# Designing an antibody Fv against a Tsarbombavirus transcription factor

The target is a transcription factor from an unclassified Tsarbombavirus.

Target sequence: MAKTGWENYDLETEMSKCNTAQLLMLFKREDDKYSAECGKFVQLHAHLTDAGKAEMEAKCKSLDEGRQRIALRIAELLTKTK

Starting binder, an antibody Fv with each chain numbered sequentially from its first residue: VH: QVQLQESGAEVMKPGASVKISCKATGYNFNSYYMEWMKQRPGGGLEYIGEIFPATGTAYYNEKFKGKATFTADTSSNTAYMQLSSLTSEDSAVYYCARTLGADRYWGQGTTLTVSS VL: DIELTQSPATLSVTPGDSVSLSCRASQSVVLGLHWYQQKSHEPPRLLIKYAFSLESGIPSRFSGSGSGTDFTLSINSVETEDFGMYFCGQNFDFPFTFGGGTKLEIK

Every structure and binding effect described here was calculated by computer; none was measured in a laboratory.

## 1. VH Ser31Glu

The first step made one mutation in CDR-H1, VH Ser31Glu, and predicted affinity increased. In the starting design, Ser31 sat against the target's Lys28. Glu31 kept that neighbor and also reached the target's Met25. Elsewhere, VL Tyr50 lost its contact with the target's Leu44. A likely reason for the gain is charge: an acidic side chain suits a lysine better than a small neutral one does. Glu31 was carried forward, and this design became the template.

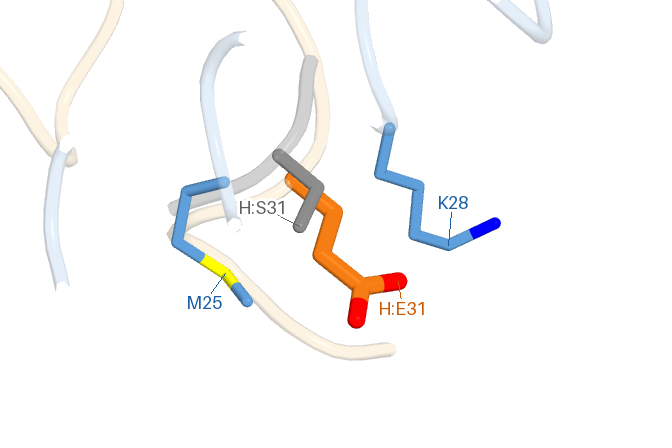
VH Ser31Glu beside the target's Met25 and Lys28, with the old side chain in gray, the new one in orange and the target in blue. Only one of the repeated predictions is pictured each time, with dashes for its possible hydrogen bonds; some don't hold up in repeat predictions, and the text doesn't count them.

## 2. VH Ala54Ser

This step changed a small residue in CDR-H2, VH Ala54Ser. Predicted affinity decreased, so the template kept Ala54. The contacts at this position hardly moved: the residue's backbone still hydrogen-bonded to the target's Gln22, and its side chain still touched Met25. VL Asp93 even gained a hydrogen bond to the backbone of the target's Gly5. The contacts therefore don't account for the loss. One possibility is that serine's polar hydroxyl is less at home beside the nonpolar methionine.

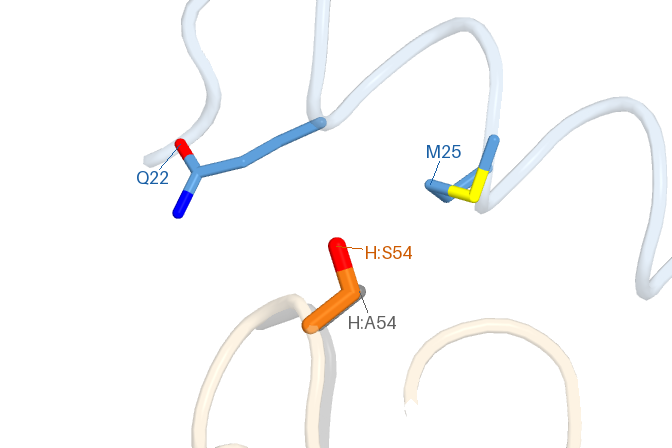
VH Ala54Ser near the target's Gln22 and Met25.

## 3. VL Tyr50Leu/Phe92Val/Phe94Leu

Three aromatic residues of the light chain became aliphatic here: Tyr50 in CDR-L2, and Phe92 and Phe94 in CDR-L3. Predicted affinity decreased sharply, and the template was unchanged. In it, Tyr50 hydrogen-bonded to the target's Glu37 and lay against Glu37 and Lys40. Phe92 contacted Lys59 and hydrogen-bonded to it through its own backbone, while Phe94 made only slight contact with Thr4 and Gly5. The model could not place the triple mutant reliably, so its new contacts can't be read. Leucine cannot replace tyrosine's side-chain hydrogen bond, which may be part of the problem, but the three effects can't be separated.

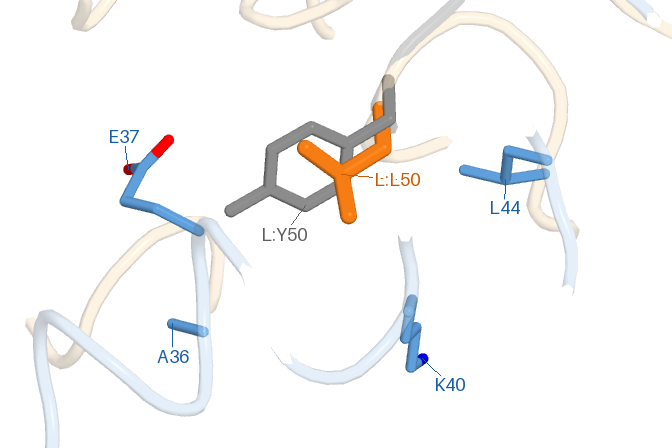
VL Tyr50Leu near the target's Ala36, Glu37, Lys40 and Leu44.

## 4. VL Lys49Gln

This step replaced a framework lysine next to CDR-L2, VL Lys49Gln. Predicted affinity decreased, and Lys49 stayed in the template. On paper the swap looks sensible, because Lys49 lies near the target's Lys40 and two positive charges should repel. Gln49 did make fuller contact with Lys40, and VL Tyr50 regained its contact with Leu44. Neither change explains the poorer prediction, which is a reminder that a tidier list of contacts need not mean tighter modelled binding.

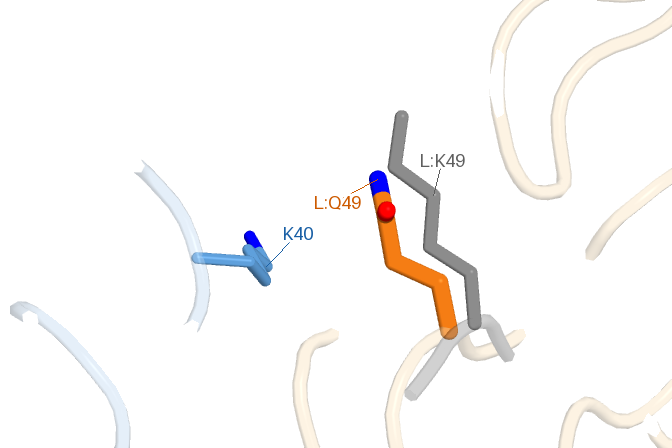
VL Lys49Gln beside the target's Lys40.

## 5. VH Tyr33Trp with VL Leu31Phe/Phe96Tyr

Here the mutations were VH Tyr33Trp in CDR-H1, VL Leu31Phe in CDR-L1 and VL Phe96Tyr in CDR-L3. Predicted affinity decreased sharply, and none was kept. In the template, Tyr33 touched and hydrogen-bonded to the target's Tyr9 and Arg29. Leu31 sat against Leu44 and Leu48, and Phe96 only grazed Trp6. No dependable placement emerged for the mutant, so its contacts are unknown. The bulkier side chains at VH 33 and VL 31 may have been hard to accommodate, though the step doesn't show which mutation did the harm.

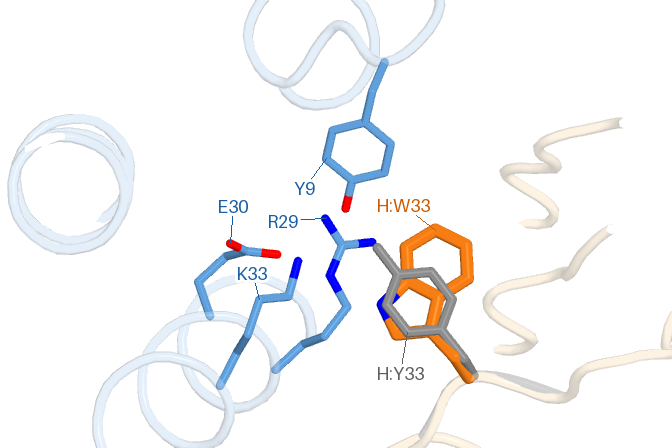
VH Tyr33Trp, laid onto the earlier design's pose, near the target's Tyr9, Arg29, Glu30 and Lys33.

## 6. VH Thr57Arg/Tyr59Met with VL Phe92Tyr

This step combined two CDR-H2 mutations, VH Thr57Arg and Tyr59Met, with VL Phe92Tyr in CDR-L3. Predicted affinity decreased sharply, leaving the template as it was. There, Thr57 touched and hydrogen-bonded to the target's Glu14. Tyr59 hydrogen-bonded to the same glutamate and lay against Tyr9, while Phe92 held Lys59. The mutant's position was again too uncertain to read. An arginine facing Glu14 might have been expected to help, but methionine at 59 gives up both an aromatic ring and a hydrogen-bonding group, a plausible part of the cost.

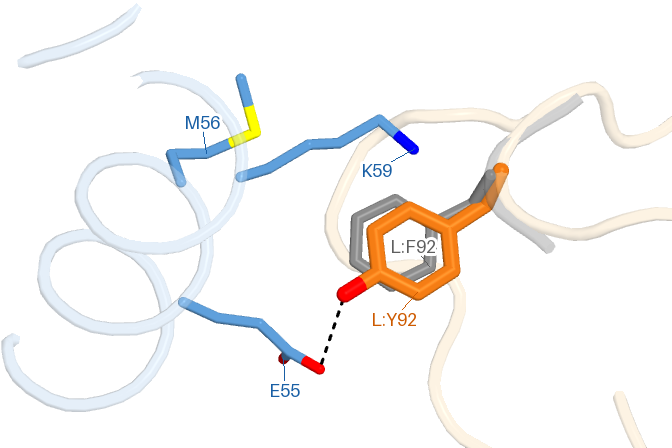
VL Phe92Tyr near the target's Glu55, Met56 and Lys59.

## 7. VH Tyr33Asp with VL Asp93Gly/Phe94Leu

The mutations here were VH Tyr33Asp in CDR-H1 and VL Asp93Gly and Phe94Leu in CDR-L3. Predicted affinity increased, and all three entered the template. Tyr33's contacts with the target's Tyr9 and Arg29 gave way to salt bridges from Asp33 to Arg29 and Lys33. Gly93 lost Asp93's contact with Thr4 and only skimmed Trp6. Leu94 now lay against Tyr9, and its backbone hydrogen-bonded to Asn8. VH Thr55 also gained contact with Cys18, and VL Val30 with Leu48. The acid between two basic residues is an attractive explanation, but the step doesn't isolate it.

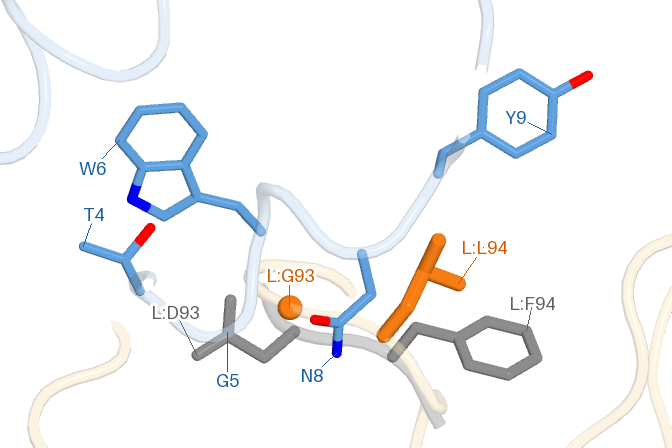
VL Phe94Leu and Asp93Gly near the target's Thr4, Gly5, Trp6, Asn8 and Tyr9.

## 8. VH Ala102Asp

A single CDR-H3 mutation, VH Ala102Asp, was tried next. Predicted affinity decreased, and Ala102 remained. The alanine had no steady contact with the target, whereas Asp102 came marginally near Glu37. VL Tyr50 and Phe52 both gained contact with Leu44. Against that, VL Val30 lost Leu48, VL Ser53 lost its hydrogen bond to Lys40, and VL Phe92 lost its side-chain contact with Lys59. Placing a negative charge near the target's glutamate is probably unfavorable.

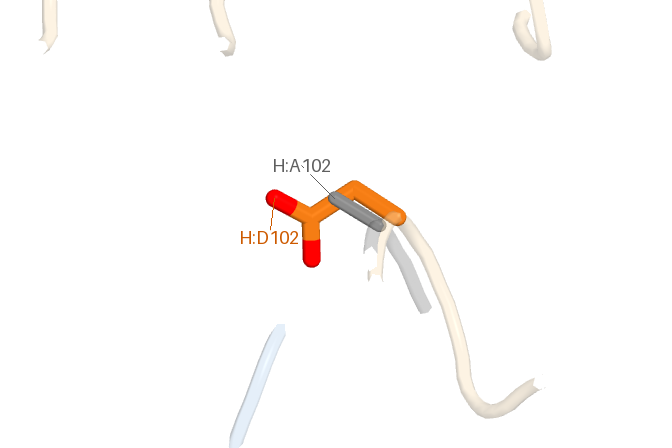
VH Ala102Asp, with no target residue close enough to be drawn.

## 9. VH Ala54Ser with VL Leu31Val/Asn91Glu

This step paired VH Ala54Ser in CDR-H2 with VL Leu31Val in CDR-L1 and Asn91Glu in CDR-L3. Predicted affinity decreased, and the template did not change. Ser54 again kept the backbone hydrogen bond to Gln22 and the contact with Met25. Leu31 had touched both Leu44 and Leu48 of the target, but Val31 kept only Leu48. Asn91's slight contacts with Glu37 and Lys59 became an equally slight one between Glu91 and Trp6. VL Tyr50 and Phe52 each gained Leu44. Valine's smaller nonpolar surface may have contributed to the loss.

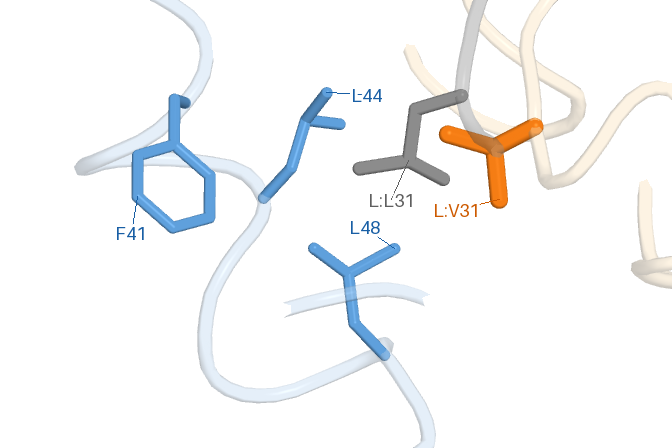
VL Leu31Val near the target's Phe41, Leu44 and Leu48.

## 10. VL Glu55Met

The only mutation here was VL Glu55Met, in CDR-L2. Predicted affinity was essentially unchanged, and the mutation was not adopted. Neither side chain made steady contact with the target, which probably explains the flat result. The one recorded gain was elsewhere: VL Ser28 formed a hydrogen bond with the target's own Glu55.

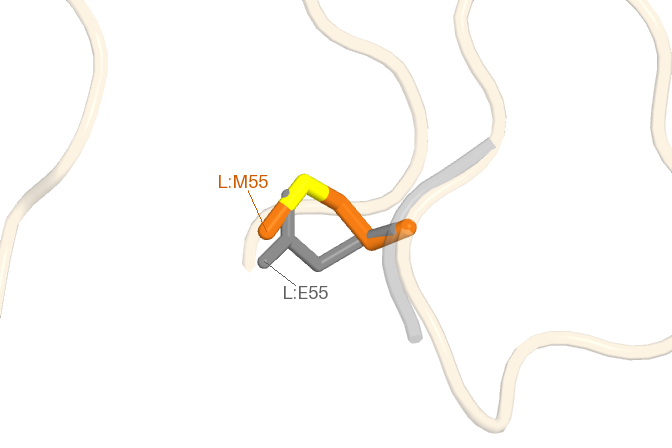
VL Glu55Met, with no target residue close enough to be drawn.

## 11. VH Thr57Tyr/Leu100Ile with VL Gly93Asn

Three loops changed at once: VH Thr57Tyr in CDR-H2, VH Leu100Ile in CDR-H3 and VL Gly93Asn in CDR-L3. Predicted affinity increased, and all three mutations joined the template. Thr57 had touched only Glu14, while Tyr57 spread over the target's Tyr9, Thr13 and Glu14. Ile100 lost Leu100's contacts with Asp32 and Lys33, and Asn93 found no steady partner. The larger aromatic side chain at 57 is the likeliest source of the gain, since the other two mutations added no contact, but they were not tested apart.

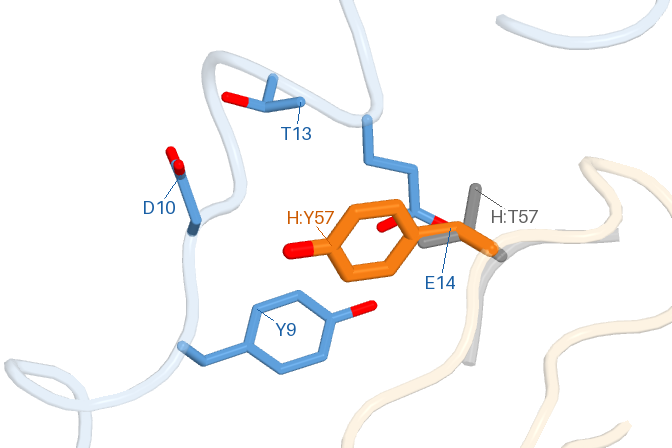
VH Thr57Tyr near the target's Tyr9, Asp10, Thr13 and Glu14.

## 12. VH Ala54Ser with VL Leu31Gly/Phe52Gly

VH Ala54Ser appeared here alongside two glycines, VL Leu31Gly in CDR-L1 and Phe52Gly in CDR-L2. Predicted affinity decreased sharply, and the template stood. Position 54 kept its contacts with Gln22 and Met25. Gly31 retained only a faint touch on Leu44, where Leu31 had covered Leu44 and Leu48. Gly52 lost Phe52's contact with His47. Removing two nonpolar side chains from the light-chain side probably cost much of the modelled binding, although the serine may have added to it.

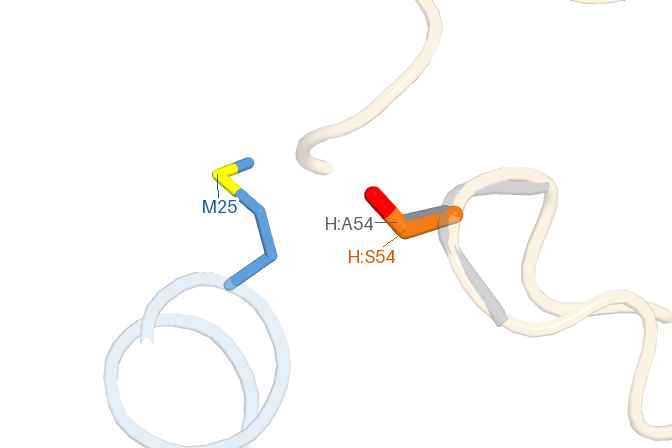
VH Ala54Ser near the target's Met25.

## 13. VH Glu31Pro/Asp33Glu with VL Asn93Gln

Two CDR-H1 mutations, VH Glu31Pro and Asp33Glu, were joined by VL Asn93Gln in CDR-L3. Predicted affinity decreased sharply, and nothing was carried forward. Pro31 still touched the target's Met25 and Lys28 but lost Glu31's salt bridge to Lys28. Glu33 kept the salt bridge to Lys33, but with Arg29 it made only ordinary contact. VH Thr55 lost Glu14 and Cys18. New contacts, including Gln93's hydrogen bond to the backbone of Lys3 and VH Tyr32's hydrogen bond to Asp32, did not make up for this. Weaker charge pairing is a reasonable explanation.

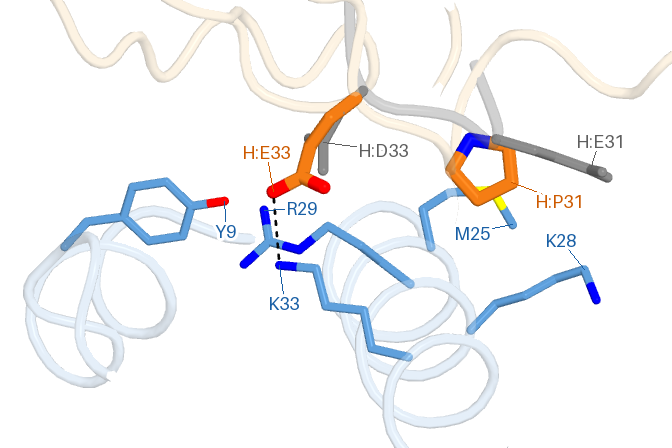
VH Glu31Pro and Asp33Glu near the target's Tyr9, Met25, Lys28, Arg29 and Lys33.

## 14. VL Phe52Asp/Ser53Gly/Phe92Lys

All three mutations were in the light chain: Phe52Asp and Ser53Gly in CDR-L2, and Phe92Lys in CDR-L3. Predicted affinity decreased, so the template was retained. Phe52's contact with His47 became a marginal approach to Lys40 and Leu44. Gly53 lost Ser53's hydrogen bond to Lys40. Lys92 gave up both the backbone hydrogen bond and the firm contact with Lys59, leaving faint touches on Gly5, Glu55 and Lys59. Replacing two aromatic side chains with charged ones likely sacrificed useful nonpolar surface.

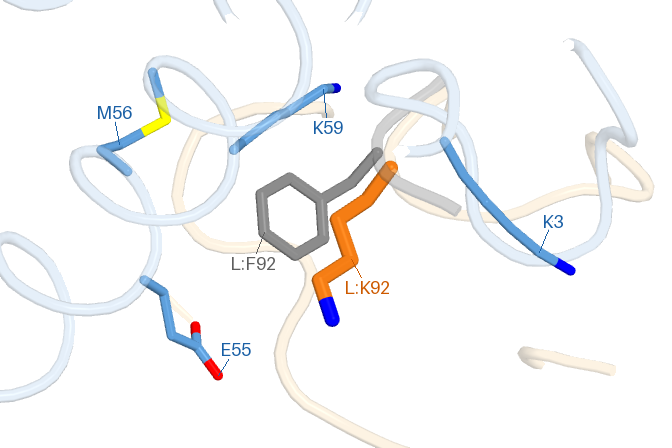
VL Phe92Lys near the target's Lys3, Glu55, Met56 and Lys59.

## 15. VH Asp33Tyr/Ala54Pro/Tyr57Leu

This step changed VH Asp33Tyr in CDR-H1 and Ala54Pro and Tyr57Leu in CDR-H2. Predicted affinity decreased, and the template held. The binder also shifted on the target. Tyr33 touched Arg29 and hydrogen-bonded to Glu30, but the salt bridges to Arg29 and Lys33 were gone. Pro54 kept the contacts with Gln22 and Met25. Leu57 exchanged Tyr9 and Thr13 for Trp6 and Leu26 while keeping Glu14. VH Glu31 lost Met25 and Lys28, gaining only a hydrogen bond from its backbone to Arg29. Lost charge pairing may explain much of this, though the shift blurs the individual effects.

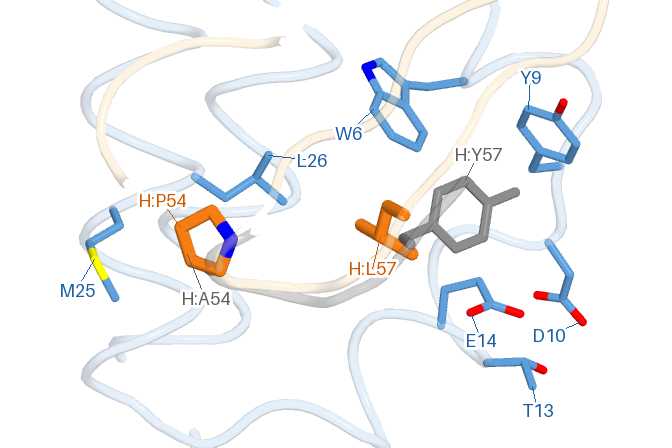
VH Tyr57Leu and Ala54Pro near the target's Trp6, Tyr9, Asp10, Thr13, Glu14, Met25 and Leu26.

## 16. VH Tyr57Thr with VL Asn93Gly/Leu94Phe

These mutations restored earlier residues at three positions: VH Tyr57Thr in CDR-H2, and VL Asn93Gly and Leu94Phe in CDR-L3. Predicted affinity decreased, and the template was kept. Thr57 hydrogen-bonded to Glu14 but lost Tyr9 and Thr13. Phe94 moved from Tyr9 and Asn8 toward Gly5, with a backbone hydrogen bond to Thr4, while still touching Trp6. VL Phe92 lost its backbone hydrogen bond to Lys59. VH Tyr59 gained one to the backbone of Asp10, and VH Tyr32 gained one to Lys28. The smaller side chain at 57 may have given up too much contact.

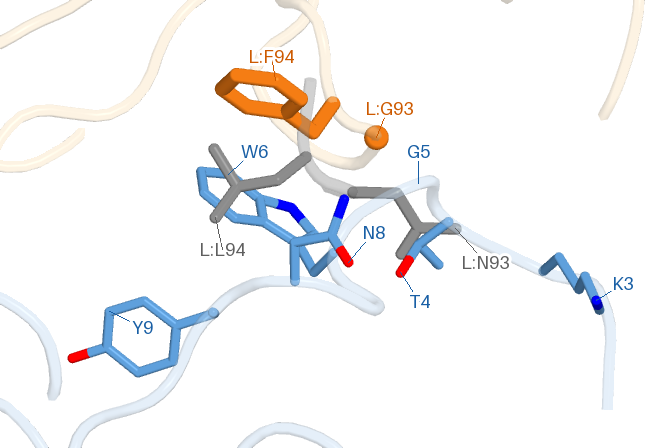
VL Leu94Phe and Asn93Gly near the target's Lys3, Thr4, Gly5, Trp6, Asn8 and Tyr9.

## 17. VH Tyr57Thr with VL Gly32Phe/Phe52Met

VH Tyr57Thr in CDR-H2 was combined with VL Gly32Phe in CDR-L1 and Phe52Met in CDR-L2. Predicted affinity decreased sharply, and no mutation was adopted. Thr57 touched only Glu14. Phe32 made new contacts with Glu37 and Lys59, and Met52 kept His47 while adding Leu44. Yet VH Tyr59 and VL Leu94 both lost Tyr9, and VL Val30 lost Gly52. Losing aromatic surface at VH 57 fits the result, but the share of each mutation is unknown.

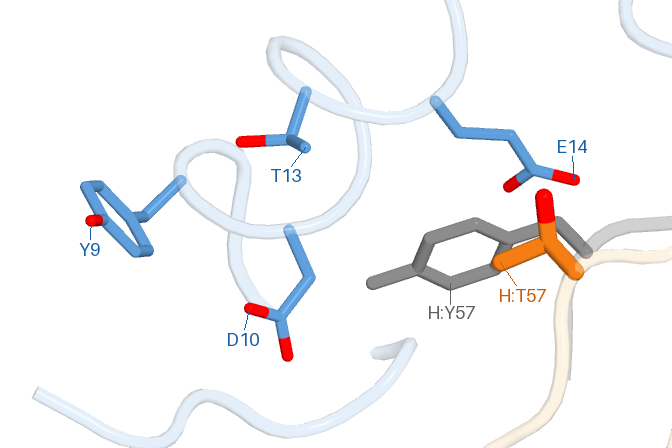
VH Tyr57Thr near the target's Tyr9, Asp10, Thr13 and Glu14.

## The final design

The best design overall was the template set in step 11. It carries VH Ser31Glu/Tyr33Asp/Thr57Tyr/Leu100Ile and VL Asp93Asn/Phe94Leu relative to the start, and its predicted affinity is much higher.

Final binder sequence: VH: QVQLQESGAEVMKPGASVKISCKATGYNFNEYDMEWMKQRPGGGLEYIGEIFPATGYAYYNEKFKGKATFTADTSSNTAYMQLSSLTSEDSAVYYCARTIGADRYWGQGTTLTVSS VL: DIELTQSPATLSVTPGDSVSLSCRASQSVVLGLHWYQQKSHEPPRLLIKYAFSLESGIPSRFSGSGSGTDFTLSINSVETEDFGMYFCGQNFNLPFTFGGGTKLEIK

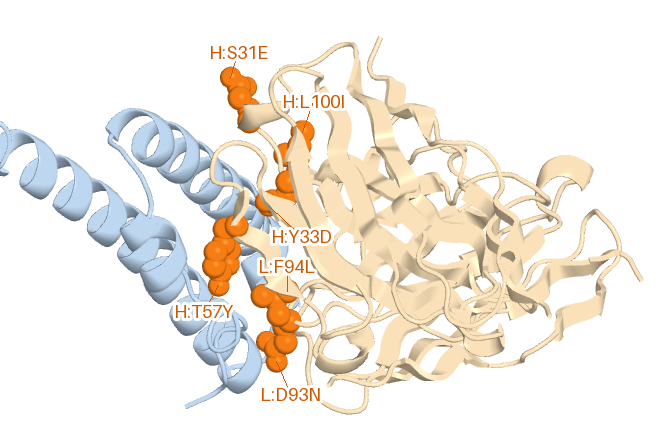
The whole final complex, with the target in pale blue, the binder in pale orange and the side chains that differ from the start as orange spheres.

## What this target wants from a binder

The predictions favor acidic side chains in CDR-H1, facing the target's basic Lys28, Arg29 and Lys33. Glutamate at VH 31 has the clearest support, because it was tested alone. Aspartate at VH 33 did better in its combinations than tyrosine, tryptophan or glutamate did in theirs.

In CDR-H2, they favor a broad aromatic residue at VH 57, against Tyr9, Thr13 and Glu14. Threonine, leucine and arginine there all appeared in weaker combinations. Alanine is the choice at VH 54, since serine alone lowered predicted affinity. Tyrosine at VH 59 looks worth keeping, though it was varied only once, in company.

On the light chain, the computed results favor leucine at position 31, against Leu44 and Leu48, and aromatic residues at 50, 52 and 92, near Glu37, His47 and Lys59. Every departure from these came in a losing combination, so their individual worth is uncertain. Leucine at 94 is less settled: it appeared in both a losing and a winning combination.

What to avoid, on these predictions, is trimming the nonpolar light-chain residues to glycine, adding an acid at VH 102 near Glu37, or replacing VL Lys49 with glutamine merely because a target lysine is nearby.